Researcher: The target is a C2H2-type domain-containing protein from Actinomycetes.

Target sequence: MAHTDSLGRVIDEATQWRRFAALLPPADAAGIVDCWDIGEQEAGLDRLVAGLLEHQVPISDTVRAEIAVAAEVWGIRTALAPGLGRCLGDHREDTGLRLIEHADTVPLPGSSVGTDTALADLLVVPWIACTRCGRVLARAHNREPWGDLSYHARHYVLFVPGRSTSTALFATDSAWGALTELRMSCVQA

Starting binder sequence: MRVVQTFDGRFVFVYDDDGYLLRVTEVPKHRDSARVELDDGTVVDLEFRDGRLVSVEAIPADEQ

Folding the sequences together gives this model.
């Protein structure tokens, strides 16, 4: 990974963090910004969701998906999910994005990956769908010896259900890139 | 074909007989029914009661 790419990714996430903070009243927002500045992103996300619930701040489906991706990146997806699910919806702007909870695993879609046995063993969990274009962003996990999914995704998978030729794979460090691709590719046919 | 509603009731997933995902659709909030068209032209009519799926009817394209 190039240093410029890493710095660019940090800049983008810092901008996104400030957008999260701005959802809350000024005193709460300052605390969220402070968490970023001192490297406490997990605590910052906990405080963000707690603040959204306490102040009954409605959030769009896009913001909900963005918070879920941040939680994935910072390793607290499972812990944050119940609170994030309870946040009020803001229905004034329908972006088409939908965060999916409690999805069953599905086989890895796409014939382009059918020859790699390591990929064939992955368990794919639908995660974020776009109702406008039908695309689904999913997490692909290893199965642990005891049957559970690995905590961390090995890949993110972007595909259109039922269309094997639409599958794109993203590396484990590319959750934001995968979300961006979902959003940008969700343009009209 | 297998049609399954998620535990939280928000989505319906349509799978083929081999377990591959064919469609994800959101459960309607203001109606008791939804119609989903699959890529092969099959139409799937869904009926809900109190937000829970109670009926599925699939109509292949050649029967329309």
């Amino acid at each position: 990974m190039a240093h410029t790419d890493s710095l660019g990714r940090v800049i983008d996430e810092a901008t996104q963090w400030r957008r999260f903070a701005a959802l809350l009243p000024p005193a709460d927002a300052a605390g969220i910004v402070d968490c970023w500045d001192i490297g406490e992103q997990e605590a910052g996300l906990d405080r963000l969701v707690a603040g959204l619930l306490e102040h009954q701040v409605p959030i769009s489906d896009t913001v909900r998906a963005e918070i879920a991706v941040a939680a994935e990146v910072w390793g607290i997806r499972t812990a944050l999910a119940p609170g994030l699910g309870r946040c009020l919806g803001d229905h004034r702007e329908d972006t088409g994005l939908r965060l999916i909870e409690h999805a069953d695993t599905v086989p890895l879609p796409g014939s382009s990956v059918g020859t790699d046995t390591a990929l064939a063993d992955l368990l794919v969990v639908p995660w974020i769908a776009c109702t406008r274009c039908g695309r689904v962003l999913a997490r692909a996990h290893n199965r642990e010896p005891w049957g559970d999914l690995s905590y961390h995704a090995r890949h993110y998978v972007l595909f259109v259900p039922g269309r094997s030729t639409s599958t794109a794979l993203f590396a484990t460090d590319s959750a934001w890139g995968a979300l961006t691709e979902l959003r940008m590719s969700c343009v009209q046919a | 074909m297998r049609v399954v509603q998620t535990f939280d009731g928000r989505f319906v997933f349509v799978y083929d007989d081999d377990g591959y995902l064919l469609r994800v659709t959101e459960v309607p909030k203001h109606r008791d029914s939804a119609r989903v068209e699959l890529d092969d032209g099959t139409v799937v009519d869904l009926e809900f009661r109190d937000g829970r799926l109670v009926s599925v009817e699939a109509i292949p394209a050649d029967e329309q």

Modeller: All structures and binding outcomes here are computed, not measured.

Researcher: The first round is V24L. The binder's strand residue Val24 only grazes the target's Ile100 and Val136. What happens?

Modeller: Predicted affinity rises, and this becomes the baseline. Leu24 rests against the target's Ala129, so the longer side chain probably reaches nonpolar surface that valine cannot.

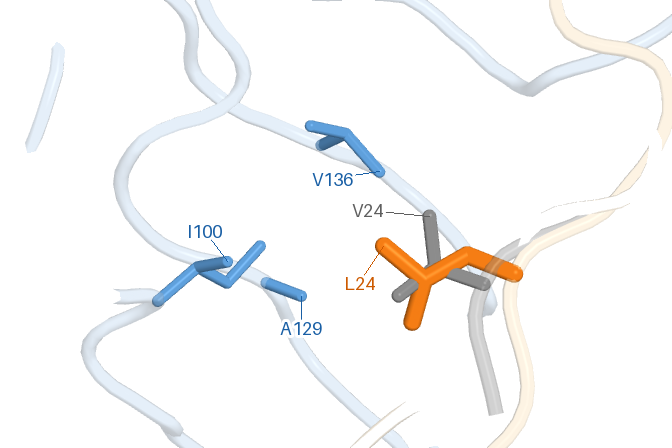
V24L near the target's Ile100, Ala129 and Val136, with the old side chain gray, the new one orange and target residues blue. Dashes in these pictures mark polar contacts in a single prediction; a bond that most other predictions lack is treated as absent in the text.

Researcher: And F7K? Phe7, in a binder loop, lies against the target's His102.

Modeller: This is a much better predicted binder, and the edit stays. Lys7 still meets His102, while the binder's Arg10 gains a hydrogen bond to the target's Leu99 backbone and Leu24 settles against the target's Ile100. A flexible side chain may let the loop seat better.

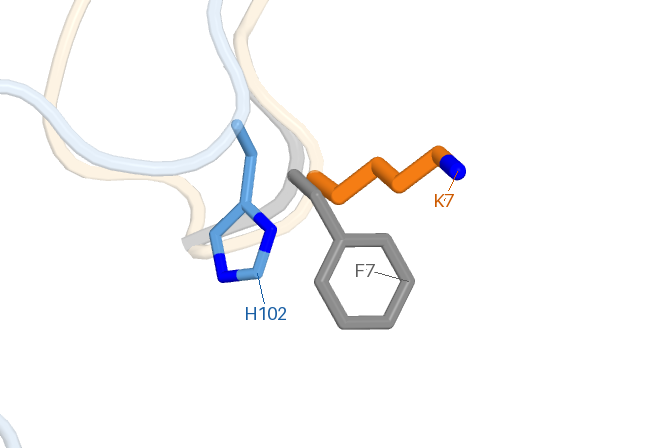
F7K beside the target's His102.

Researcher: What about F11Q? The binder's strand residue Phe11 covers the target's Arg98 and Ile100.

Modeller: Predicted affinity falls, so Phe11 stays. Gln11 retains only Arg98. Despite new contacts with the target's Glu101 and Asp104, the binder loses the Leu99 hydrogen bond and loop contacts with His102. A polar amide seems a poor substitute for the ring over Ile100.

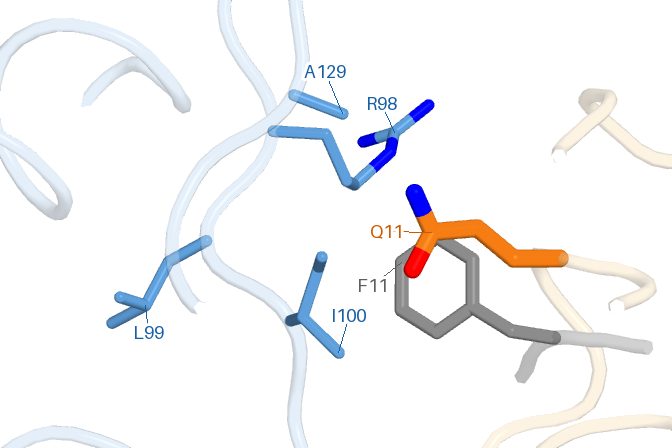
F11Q with the target's Arg98, Leu99, Ile100 and Ala129.

Researcher: Next is K29R+V36L+D39T. In the binder's loops, Lys29 brushes the target's His91 and Asp39 forms a salt bridge with its Arg163. Val36, on a strand, makes no lasting contact.

Modeller: The trio gives a better predicted binder and joins the baseline. Arg29 hydrogen-bonds to His91, Leu36 makes no lasting contact either, and Thr39 trades the salt bridge for packing against the target's Gly162 and Arg163. Arginine's reach may help, but no single edit can take the credit.

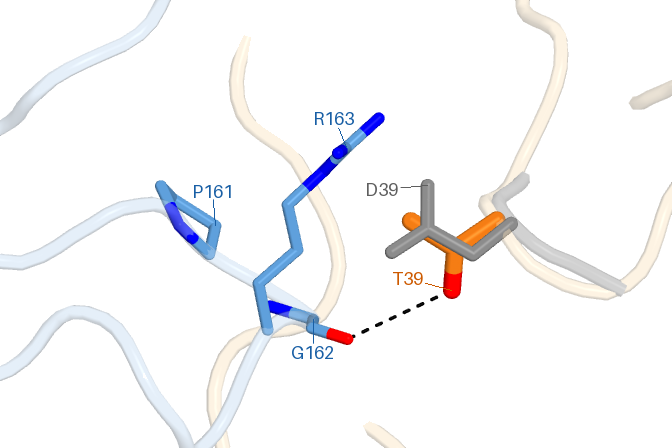
D39T with the target's Pro161, Gly162 and Arg163.

Researcher: How does Y20K fare? The binder's loop residue Tyr20 lies against the target's Pro107 and Pro109.

Modeller: Predicted affinity falls sharply, and the baseline stands. Lys20 leaves both prolines and just skims the target's Gly162. Aromatic rings stack well on proline, which probably explains the loss.

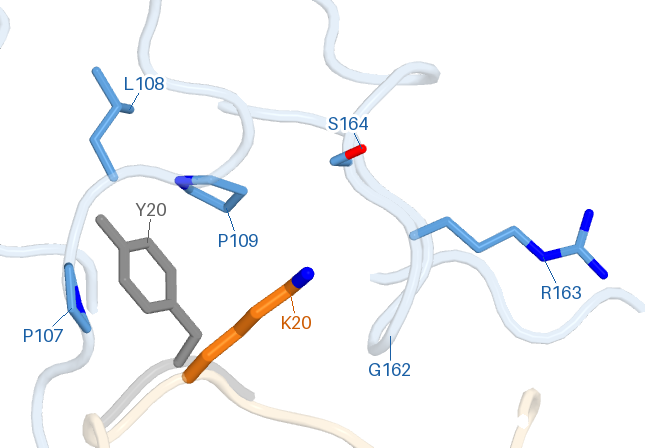
Y20K with the target's Pro107 to Pro109 and Gly162 to Ser164.

Researcher: And R23N? Arg23, on a binder strand, has only glancing contact with the target's Pro161.

Modeller: Predicted affinity is essentially unchanged, so Arg23 remains. Asn23 touches Pro161 just as lightly, suggesting this position contributes little.

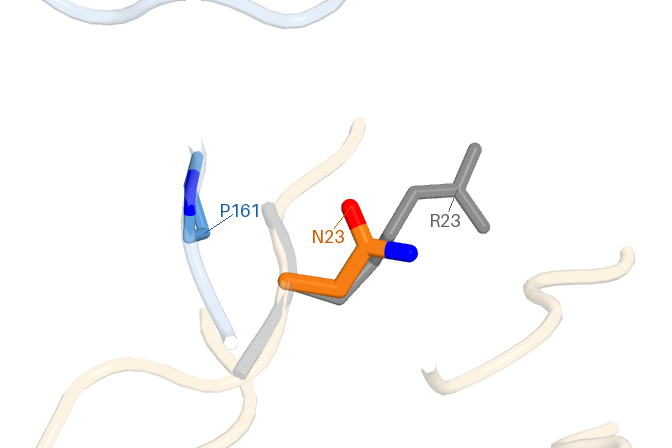
R23N beside the target's Pro161.

Researcher: What of Y15L+R23Y+R29I? The binder's strand residue Tyr15 rests on the target's Val106, Arg23 grazes its Pro161, and Arg29 hydrogen-bonds to its His91.

Modeller: That is a poorer predicted binder, and it is set aside. Leu15 hardly reaches Val106, Tyr23 still only grazes Pro161, and Ile29 cannot make the hydrogen bond. The losses at 15 and 29 are plausible causes, though neither is isolated.

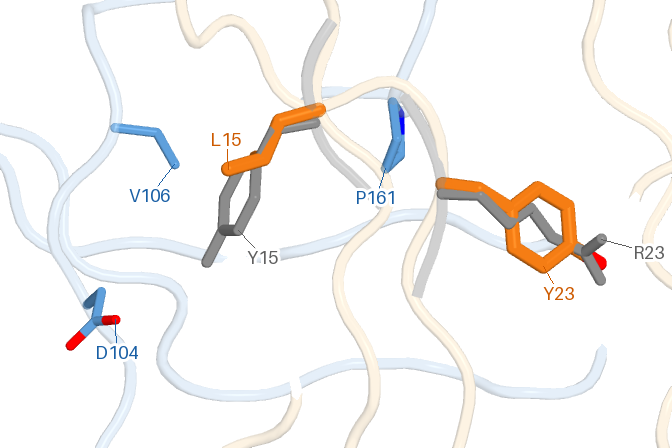
Y15L and R23Y with the target's Asp104, Val106 and Pro161.

Researcher: Then L21F. The binder's loop residue Leu21 nestles against the target's Phe159 and Pro161, and its backbone hydrogen-bonds to that of Gly162.

Modeller: Predicted affinity falls steeply, so Leu21 stays. The variant has no reliable placement on the target, leaving its contacts unknown. The rigid ring may be too bulky for a site that fits leucine.

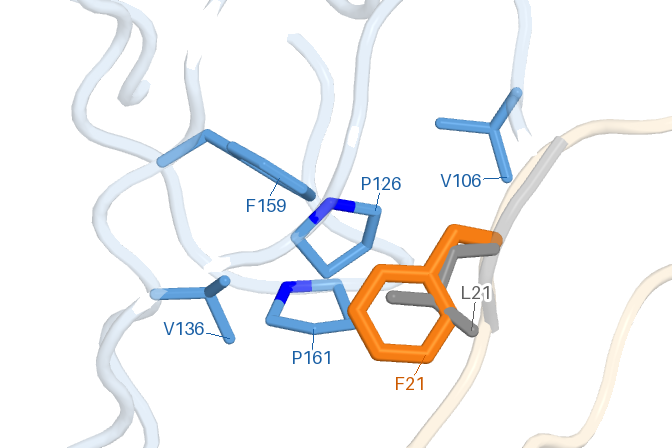
L21F laid onto the baseline's pose, with the target's Val106, Pro126, Val136, Phe159 and Pro161.

Researcher: What about F11I+Y20N+T25L? The binder's Phe11 now spans the target's Arg98, Leu99 and Ile100, Tyr20 covers the two prolines, and strand residue Thr25 has no stable contact.

Modeller: The combination is a poorer predicted binder and is dropped. Ile11 holds only Arg98, Asn20 skims Pro107, and Leu25 adds no stable contact. The binder also loses its packing against the target's His102, despite new contacts with Arg98, Glu101 and Thr131. Removing the two rings probably outweighs those gains.

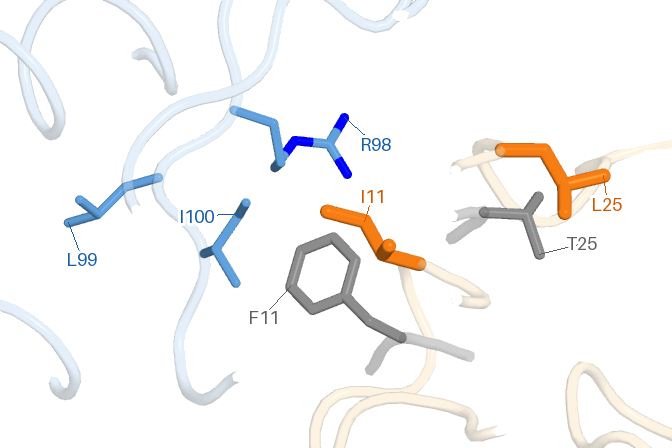
F11I and T25L with the target's Arg98, Leu99 and Ile100.

Researcher: And D8Q? The binder's loop residue Asp8 touches the target's His102 and sits near its Glu101, which is also negative.

Modeller: There is a large fall in predicted affinity, so Asp8 stays. Gln8 removes the like-charge pairing and still touches His102, but the binder's Thr6 and Lys7 lose hold of that histidine. Aspartate may help shape this loop.

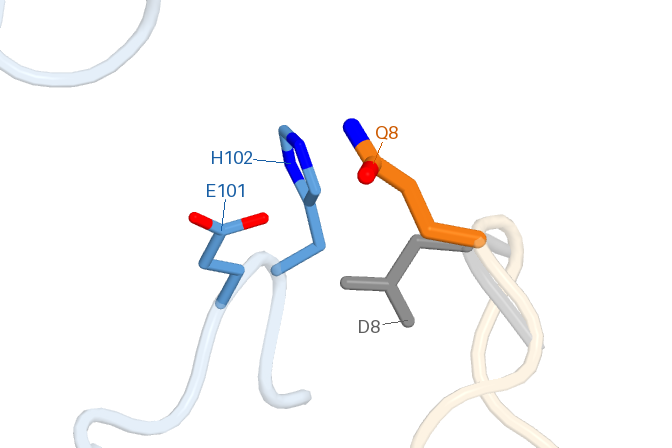
D8Q with the target's Glu101 and His102.

Researcher: What does D8G do at that same spot beside the target's Glu101 and His102?

Modeller: It makes a far poorer predicted binder and is discarded. Gly8 scarcely meets His102, and the binder's Thr6 again loses contact. Both replacements suggest that aspartate's support of the loop matters more than any repulsion.

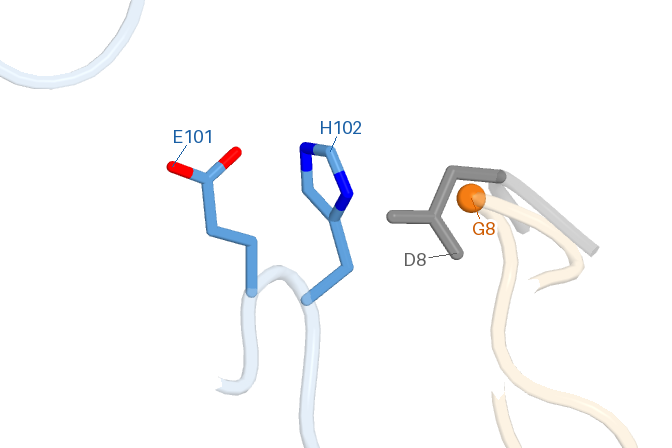
D8G with the target's Glu101 and His102.

Researcher: Next, F13Y+Y15L+L22F, all on binder strands. Phe13 sits against the target's Ile100, Ala103 and Pro126, Tyr15 against its Val106, and Leu22 brushes its Pro161 and Gly162.

Modeller: Predicted affinity falls a long way, and the baseline holds. No dependable binding arrangement emerges. Placing a hydroxyl in the nonpolar patch around position 13 could be costly, but the three effects cannot be separated.

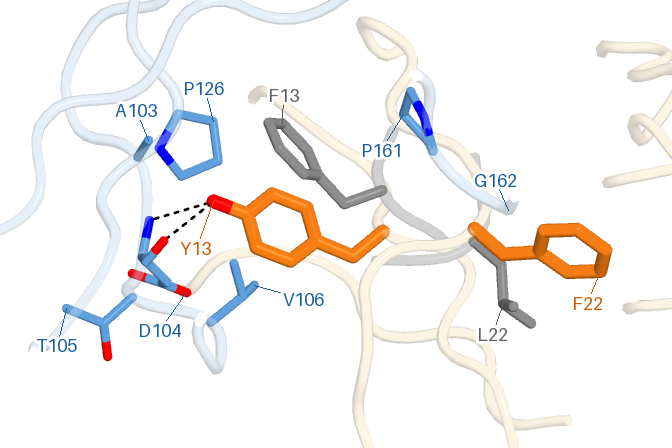
F13Y and L22F with the target's Ala103 to Val106, Pro126, Pro161 and Gly162.

Researcher: How about K7Y, where the binder's Lys7 lies against the target's His102?

Modeller: The result is a much poorer predicted binder, so Lys7 remains. Tyr7 still contacts His102, while the binder's Arg29 loses its hydrogen bond to the target's His91. The local contact doesn't explain the fall, but with both phenylalanine and tyrosine trailing lysine, flexibility or positive charge seems preferred.

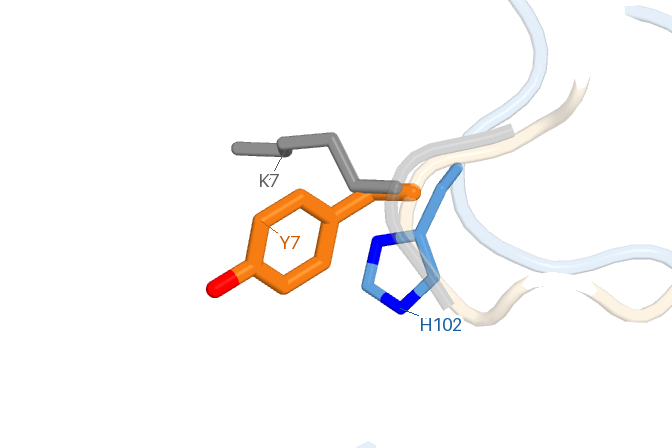
K7Y beside the target's His102.

Researcher: And Y20L, replacing the binder's tyrosine on the target's Pro107 and Pro109?

Modeller: Predicted affinity falls heavily, and Tyr20 is kept. Leu20 touches both prolines only lightly. Being hydrophobic is apparently insufficient here, and a broad, flat ring seems to matter.

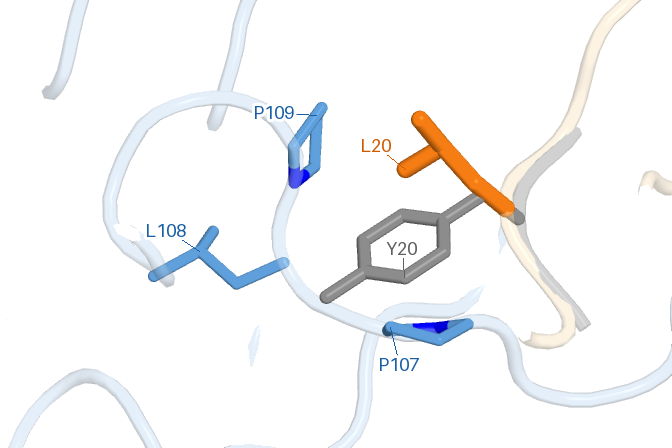
Y20L with the target's Pro107, Leu108 and Pro109.

Researcher: What about F11Y+E26K+D40N? The binder's Phe11 covers the target's Arg98 to Ile100, strand residue Glu26 forms a salt bridge with Arg98, and loop residue Asp40 has no persistent contact.

Modeller: This is a far poorer predicted binder and is not adopted. Its position on the target is too uncertain to assign contacts. Lys26 would put a positive charge beside Arg98, a plausible penalty, though the other edits may contribute.

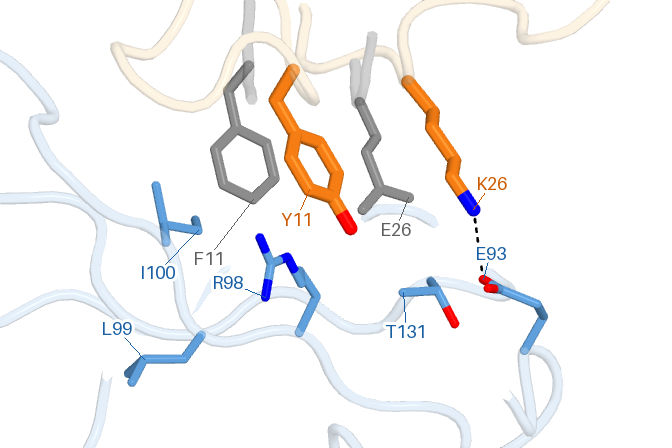
F11Y and E26K with the target's Glu93, Arg98, Leu99, Ile100 and Thr131.

Researcher: Which design comes out best overall?

Modeller: The one carrying F7K+V24L+K29R+V36L+D39T. It is a much better predicted binder than the start, with a confidently modelled interface.

Final binder sequence: MRVVQTKDGRFVFVYDDDGYLLRLTEVPRHRDSARLELTDGTVVDLEFRDGRLVSVEAIPADEQ

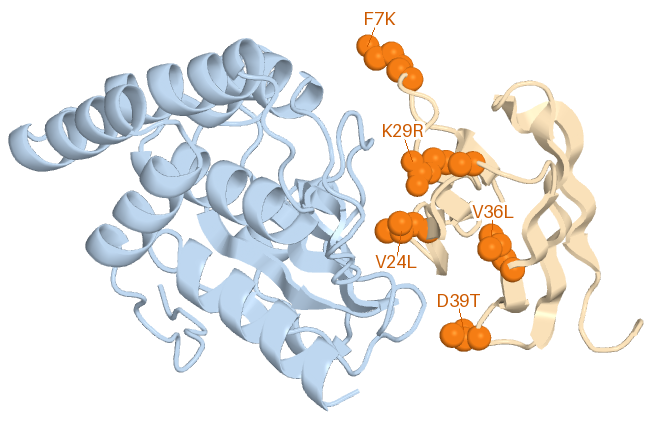
The final complex, with the target pale blue, the binder pale orange and side chains that differ from the start as orange spheres.

Researcher: So what does this target want from a binder?

Modeller: The predictions favor aromatic rings on its nonpolar surface: the binder's Phe11 over the target's Arg98 to Ile100, and Tyr20 on its Pro107 and Pro109. Phe13 and Tyr15 appear to extend that cover, though they change only alongside other edits. Leucine suits binder position 21, against the target's Phe159 and Pro161, and is preferred to valine at 24.

They also favor the binder's Lys7 and Asp8 beside the target's His102. The best design pairs its Arg10 with the target's Leu99 backbone, Glu26 with Arg98, Arg29 with His91, and Thr39 with Gly162 and Arg163, though these pairings lack individual tests.

The predictions argue against removing the rings at binder positions 11 and 20, adding one at 7 or 21, or replacing Asp8 merely because a like charge lies nearby.